The target is a bacterial thiol peroxidase, an enzyme that protects cells by reducing peroxides. The site in question is made mostly of loops, bordered by strands and a short stretch of helix, and it presents several exposed hydrophobic side chains.

Target sequence: MERKVTLFGNPFHLEGKEVKVGDRAPDFVVIDKELKETSLSDFRGKIKLISCTPSLDTPVCDLQARTFNQRASELPEDVVILNISMDLPFAIARFCASAGIDRVKVLSDHREASFGLNYGILIKELRLLARSIFVIDKNDIIRYIEIVPEITNHPDYERALQAVKELL

The starting design, a 70-residue helical minibinder: HLTPGERARRAARQDREIRRLAREKLREARERGDEKSIENIDMARAVGLRAVRLGSPRDAEAMIASIRSH

Modelled complex:
């Protein structure tokens, strides 16, 4: 019963505990570009739109982060948008500066993979996160999950944004 | 059943091939304006290089094949 994603049709296996819509969102500890720890409780009372990418050093991941940063203007202040990847904080800092990212919190799971393992999206063979989106409501209940089956494909940006808007 | 030296030489070969092939294929894809191929080649290069560093030659070869097909 192994969970998988593919890259160009090649299978890669997901590690960690699978979550479902309706579950209480697992905690996590991720690192921001200034090496400060960030956890789920830092966003208490907010709707969390969490965008996960394998690496910001690839064009699809880069566009995913930029797309949510651009679309953030459609969302009120009680929505926080996170981008989580296994990139080192140094790479994240460079990406944010060059891309002009200011609405999305770009965060690293590199140290312990706590997000990847607790949300069941760590790619075992690569120690990278599967392309995915999670929407977590103000009460820390998961309301939307997309794990992209073929990771060269973009996520469904419109469905993710609609899921957030339905919680407003 | 490769020796450590043979594994190191394979990894070095795969690293060089990924880098060379991606450079060539990206240039070609850019010249024809093929944005999807550019995205795919960049992804295959990144994952392939990571697979080399993590000691997964099977995954590295799969990424080489993907780059070559673009």
């Amino acid at each position: 019963m192994e969970r998988k994603v593919t890259l160009f049709g090649n299978p890669f296996h997901l590690e960690g505990k699978e979550v479902k819509v309706g579950d209480r969102a697992p905690d996590f500890v991720v690192i921001d570009k200034e090496l400060k720890e960030t956890s789920l409780s830092d966003f208490r009372g907010k709707i969390k739109l969490i965008s996960c990418t394998p690496s910001l050093d690839t064009p699809v991941c880069d566009l995913q982060a930029r797309t949510f940063n651009q679309r953030a203007s459609e969302l009120p202040e009680d929505v926080v948008i996170l981008n989580i990847s296994m990139d080192l904080p140094f790479a994240i800092a460079r990406f944010c500066a060059s891309a002009g990212i200011d609405r999305v919190k770009v965060l690293s799971d590199h140290r312990e993979a706590s997000f990847g393992l607790n949300y069941g999206i760590l790619i075992k063979e690569l120690r990278l996160l599967a392309r995915s989106i999670f929407v977590i409501d103000k009460n820390d209940i998961i309301r939307y999950i997309e794990i992209v089956p073929e990771i060269t494909n973009h996520p469904d940006y419109e469905r993710a944004l609609q899921a957030v808007k339905e919680l407003l | 059943h490769l020796t450590p030296g043979e594994r190191a030489r394979r990894a070095a070969r795969q690293d060089r091939e990924i880098r060379r092939l991606a450079r060539e294929k990206l240039r070609e894809a850019r010249e024809r304006g093929d944005e999807k191929s550019i995205e795919n080649i960049d992804m295959a290069r990144a994952v392939g290089l990571r697979a080399v560093r993590l000691g997964s030659p099977r995954d590295a070869e799969a990424m080489i094949a993907s780059i070559r097909s673009h």

The binder meets the site with its second and third helices. From helix 2, Met43 and Val47 settle against the target's Leu7 and its neighbors, while Arg50 hydrogen-bonds to the backbone of the target's Leu126 and Arg127. Side chains from both helices gather around the target's Phe8.

All structures and binding outcomes here are predicted, not measured. Each design adds one mutation to the parent sequence, meaning the best binder so far, and is compared with it.

The first design carries S66E, and its predicted binding is stronger than that of the starting sequence. Position 66, on helix 3, lies against the target's Phe8 whether it holds serine or glutamate. No new partner explains the gain, though the longer side chain may cover the ring better while keeping its charge in water. S66E joins the parent sequence.

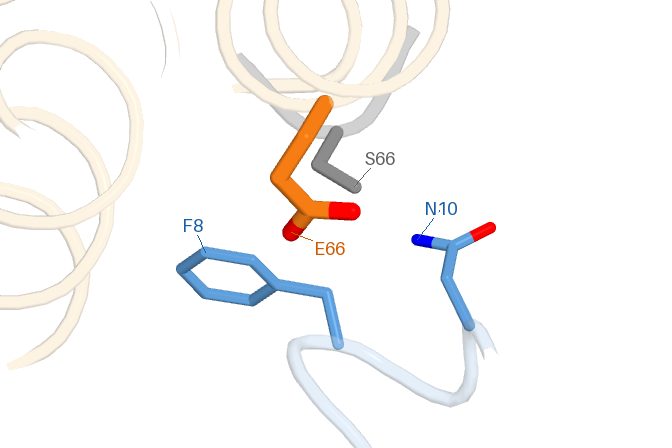
S66E beside the target's Phe8 and Asn10, with the old side chain in gray, the new one in orange and target residues in blue. These views use one predicted model apiece and draw its polar contacts as dashes; a bond that most other predictions lack is treated as absent in the text.

In terms of predicted binding, N40L is a step backward. Asn40, on helix 2, rests on the target's Phe8. Leucine keeps that contact and also reaches the target's Thr152, but the binder's Met63 loses touch with the target's Leu7. The branched hydrophobic side chain may disturb the surrounding packing more than it adds to it, so Asn40 stays.

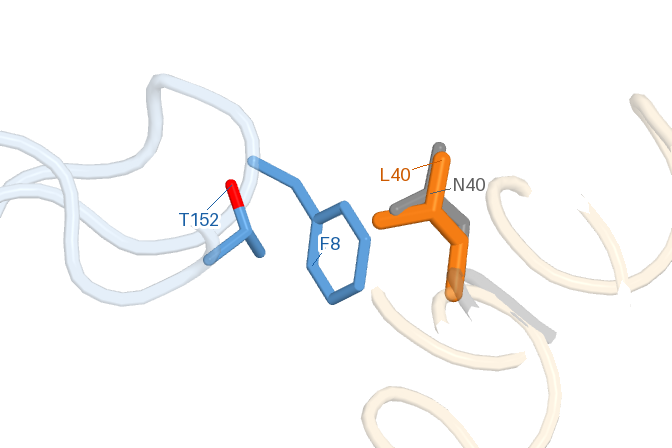
N40L with the target's Phe8 and Thr152.

The computed effect of E39L is neutral. Glu39, on helix 2, only grazes the target's Pro59 and Val60, whereas leucine sits more fully against Pro59. A closer nonpolar contact apparently buys little at this edge of the site, and the parent sequence keeps its glutamate.

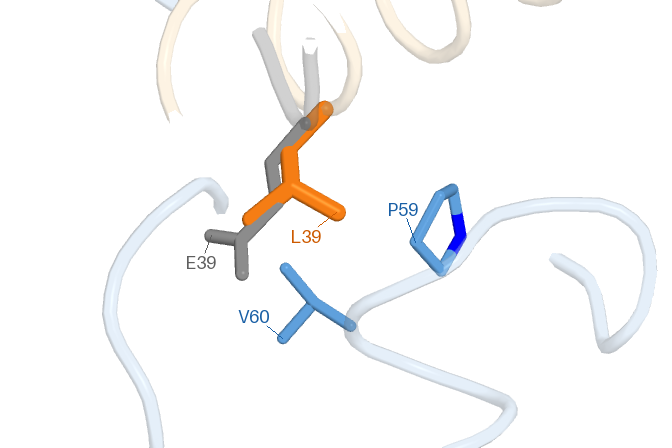
E39L near the target's Pro59 and Val60.

S56Q comes out as a predicted improvement. Ser56, in the loop between helices 2 and 3, has no consistent contact with the target, but glutamine extends to the target's Glu125. The extra length probably lets the loop join the interface, with a polar amide that suits a charged neighbor. The binder's Arg50 also gains packing against the target's Leu126. S56Q is carried forward alongside S66E.

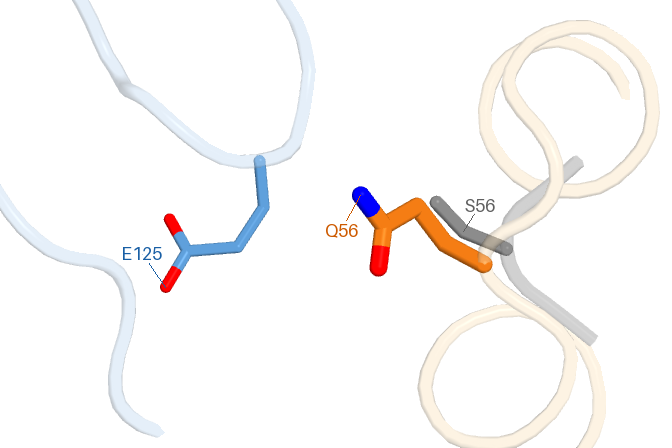
S56Q and the target's Glu125.

If R50W is introduced, binding is expected to weaken sharply. From helix 2, Arg50 hydrogen-bonds to the target's backbone at Leu126 and Arg127 and lies against Leu126 and Leu128. Tryptophan retains only the interactions with Leu126. Elsewhere, the binder's Asp42, Met43 and Gln56 lose the target's Pro59, Pro54 and Glu125, respectively. A rigid ring seems a poor substitute for arginine's flexible stem and broad hydrogen-bonding tip, and Arg50 remains.

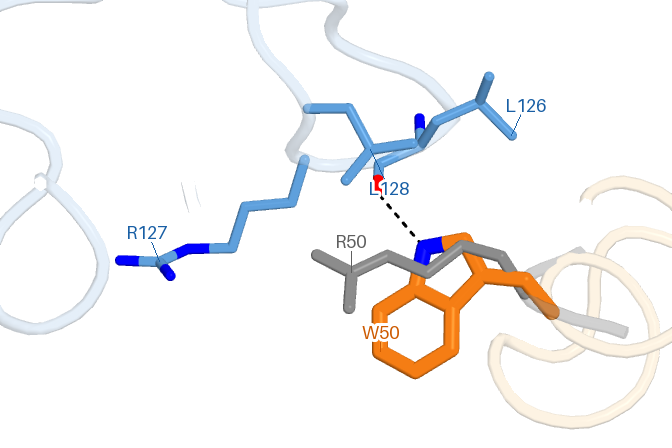
R50W with the target's Leu126, Arg127 and Leu128.

The E66D design is predicted to bind far more weakly than the parent sequence. Aspartate keeps the charge at this helix 3 position, still touches the target's Phe8 and even adds a hydrogen bond to the target's Asn10. However, the binder's Met43 and Gln56 come away from the target's Phe8 and Glu125. One reading is that the shorter side chain holds its charge too close to the interface and shifts the binder's seating. Glu66 is retained.

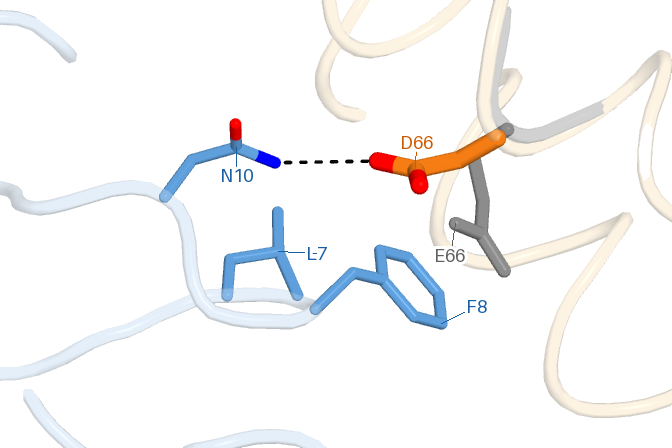
E66D among the target's Leu7, Phe8 and Asn10.

For modelled binding, A51E is a large step backward. Ala51, on helix 2, just brushes the target's Leu126. With glutamate, the binder cannot be placed reliably on the target, so there are no new contacts to interpret. A larger, charged group may be hard to accommodate beside that leucine, or it may upset the binder's own fold. The alanine stays.

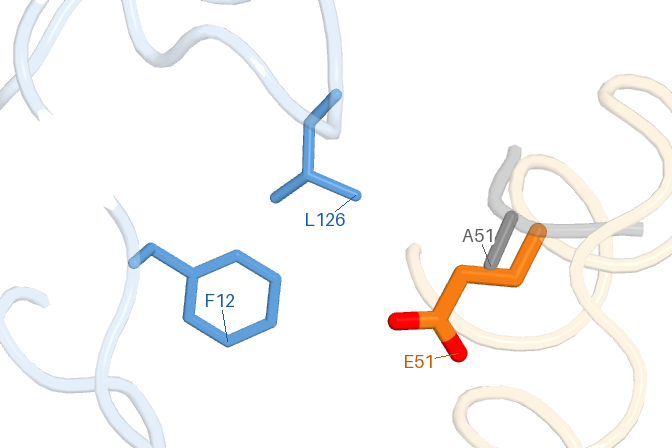
A51E with the target's Phe12 and Leu126.

E66M has an unfavorable effect on predicted binding. Methionine lies against the target's Phe8 just as glutamate does, so the contacts do not explain the loss. Since serine and aspartate also trail glutamate, this helix 3 position may need both length and a charged or polar end. The parent sequence is unchanged.

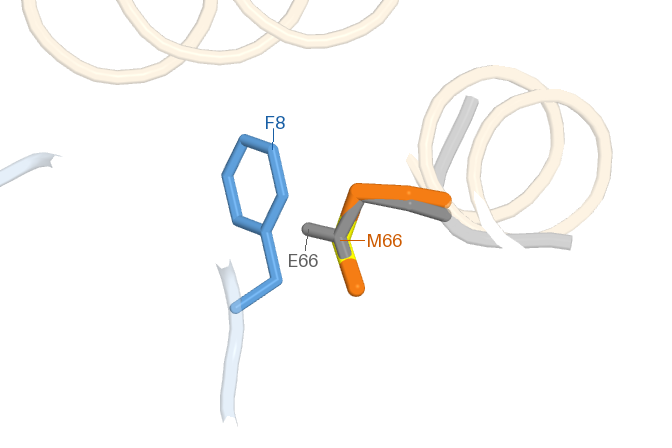
E66M next to the target's Phe8.

R50L amounts to a major predicted setback. Leucine preserves this helix 2 position's packing against the target's Leu126 and Leu128, but its side chain cannot form hydrogen bonds, and those to the target's backbone disappear. The binder's Gln56 also loses the target's Glu125. Together with the tryptophan design, this suggests that hydrophobic contact cannot replace arginine's full polar grip on the loop. Arg50 is kept.

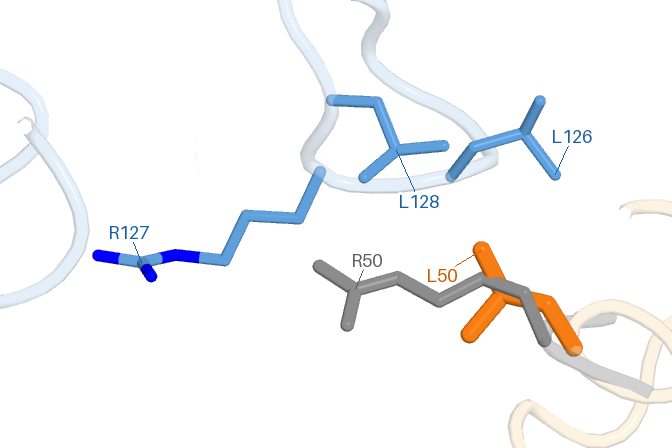
R50L beside the target's Leu126, Arg127 and Leu128.

With A44L in the binder, binding is expected to weaken. Ala44, on helix 2, sits against the target's Phe8, and leucine reaches the target's Leu7 as well. Its neighbors in the binder rearrange: Met43 loses the target's Phe8 and Pro54, while Met63 trades Phe8 for the target's Asn10. The added bulk probably crowds the methionines off the aromatic ring, and the mutation is dropped.

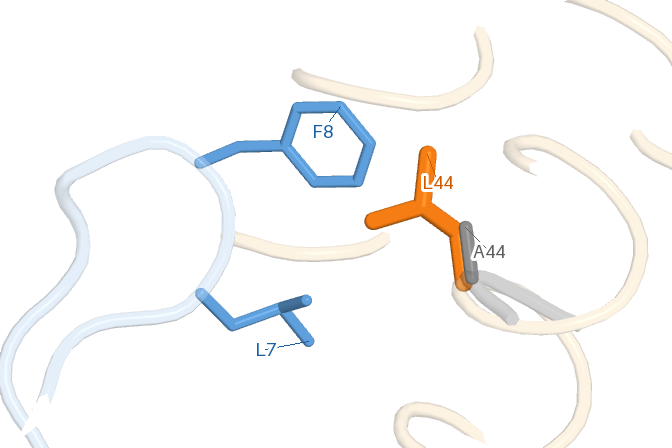
A44L with the target's Leu7 and Phe8.

The D42E design has predicted binding on par with the parent sequence. Either acidic side chain leans from helix 2 onto the target's Pro59. The binder's Met43 and Arg50 lose their packing on the target's Pro54 and Leu126 at no evident cost, a reminder that a lost contact need not change the outcome. With nothing gained, Asp42 stays.

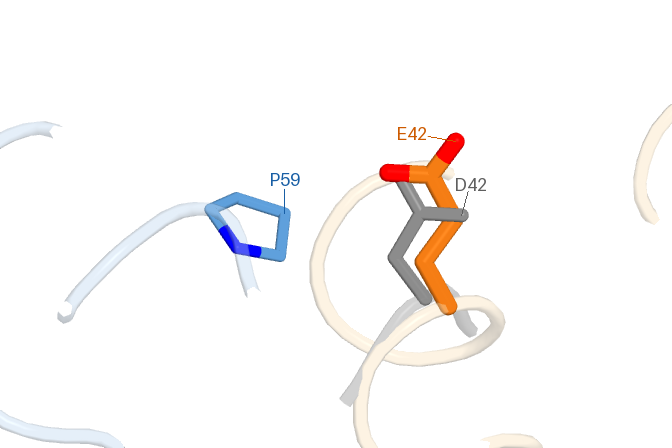
D42E and the target's Pro59.

In computed binding, E39F is a loss relative to the parent sequence. Glu39 now rests on the target's Pro59, and phenylalanine covers both Pro59 and Val60. The contacts alone give no reason for the decline. Leucine is tolerated at this helix 2 position, so the ring's size or rigidity is a likelier cause than the missing charge. E39F is set aside.

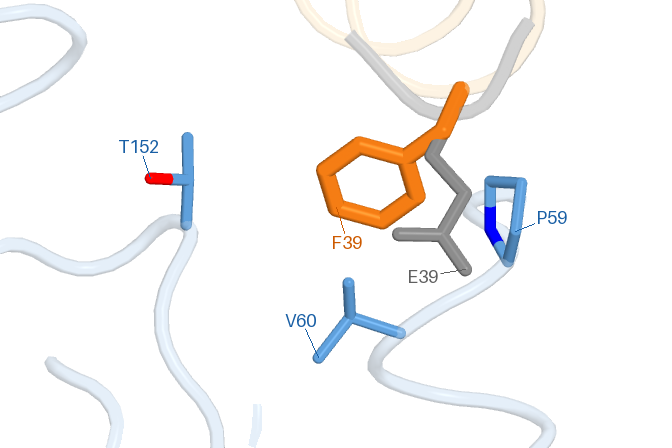
E39F near the target's Pro59, Val60 and Thr152.

The predicted effect of Q56R is neutral. From the binder's loop, arginine touches the target's Glu125 as glutamine does, while the binder's Arg50 loses its packing on the target's Leu126. Opposite charges might be expected to help, but no salt bridge appears. Reach seems to matter more than charge here, and Gln56 remains.

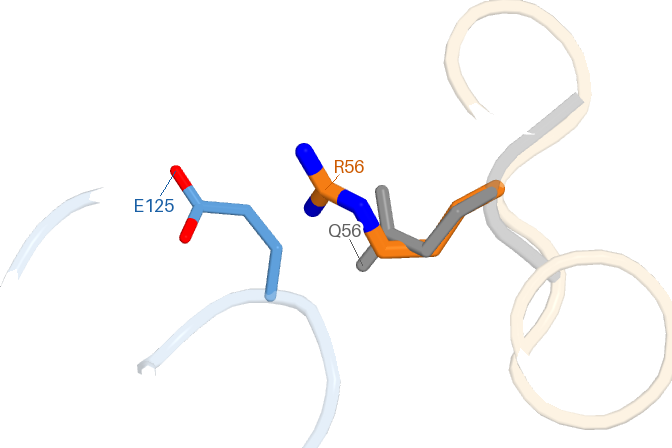
Q56R with the target's Glu125.

A46F registers as an improvement in predicted binding. Ala46, on helix 2, scarcely reaches the target's Thr58, whereas phenylalanine spreads across the target's Ser55, Asp57, Thr58 and Leu128. The ring appears to fill vacant space between two target loops, and it does so without displacing other contacts. A46F enters the parent sequence.

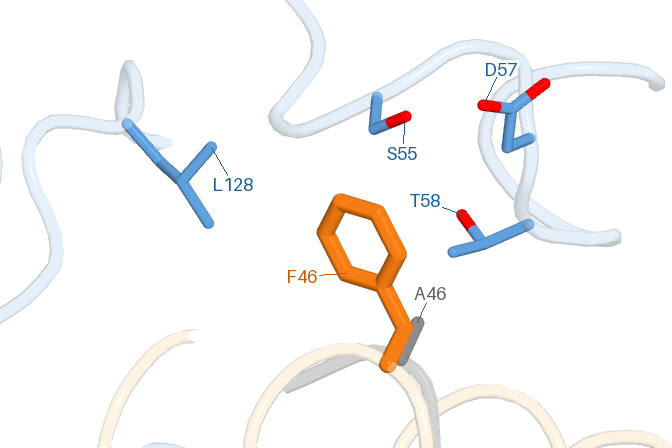
A46F among the target's Ser55, Asp57, Thr58 and Leu128.

If A44S is introduced, binding is predicted to fall steeply. Alanine's methyl group, on helix 2, fits against the target's Phe8, but serine makes only glancing contact, and the binder's Met43 loses the target's Pro54. A hydroxyl is probably costly to bury beside the ring without a hydrogen-bond partner. Given the leucine result, the position seems to need a side chain that is both small and nonpolar. Ala44 is retained.

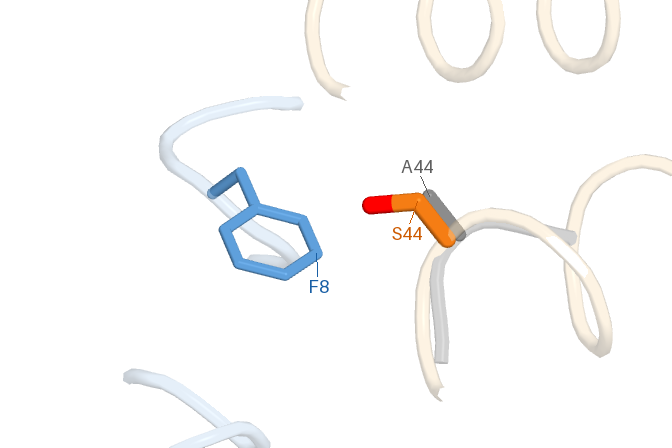
A44S beside the target's Phe8.

The E39D design is predicted to bind about as well as the parent sequence. Aspartate touches the target's Pro59 from helix 2 just as glutamate does, so the shorter reach appears to be enough at this edge. Glu39 stays in place.

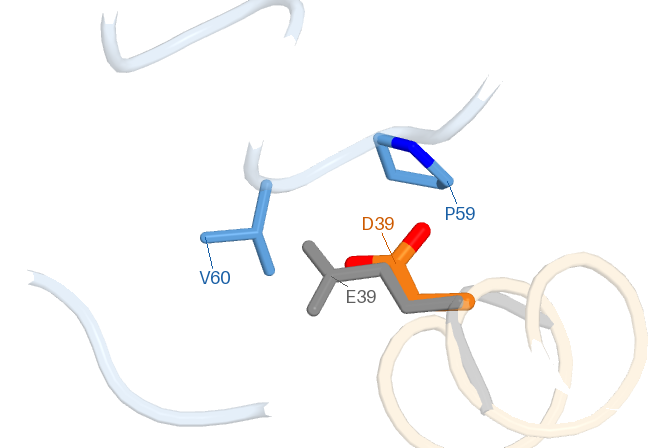
E39D with the target's Pro59 and Val60.

The best design overall combines A46F, S56Q and S66E. It is predicted to bind far better than the starting design, and its interface is modelled with confidence.

Final sequence: HLTPGERARRAARQDREIRRLAREKLREARERGDEKSIENIDMARFVGLRAVRLGQPRDAEAMIAEIRSH

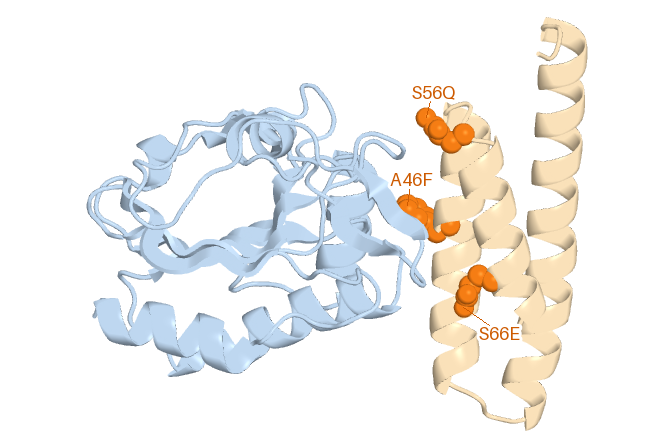
The final complex, with the target in pale blue, the binder in pale orange and the side chains changed by A46F, S56Q and S66E as orange spheres.

Against this target, the predictions favor a close-fitting hydrophobic center next to a polar anchor. The binder's Met43, Val47, Leu54 and Met63 cover the patch formed by the target's Leu7, Phe8 and Leu126, although no design tests them directly. The anchor is arginine at binder position 50, hydrogen-bonded to the target's backbone at Leu126 and Arg127. Around the target's Phe8, the preferred binder residues are a small nonpolar alanine at 44, asparagine over leucine at 40, and glutamate at 66. An aromatic ring suits the open space at binder position 46, and a long polar side chain at 56 reaches the target's Glu125.

Binder positions 39 and 42 are more forgiving and accept either acidic residue, though phenylalanine at 39 is disfavored. The predictions argue most strongly against swapping Arg50 for a hydrophobic residue, shortening Glu66 to aspartate, and placing serine at 44 or glutamate at 51. They favor added hydrophobic bulk where there seems to be room, as at 46, and disfavor it at 40, 44 and 66, where the binder already surrounds the target's Phe8.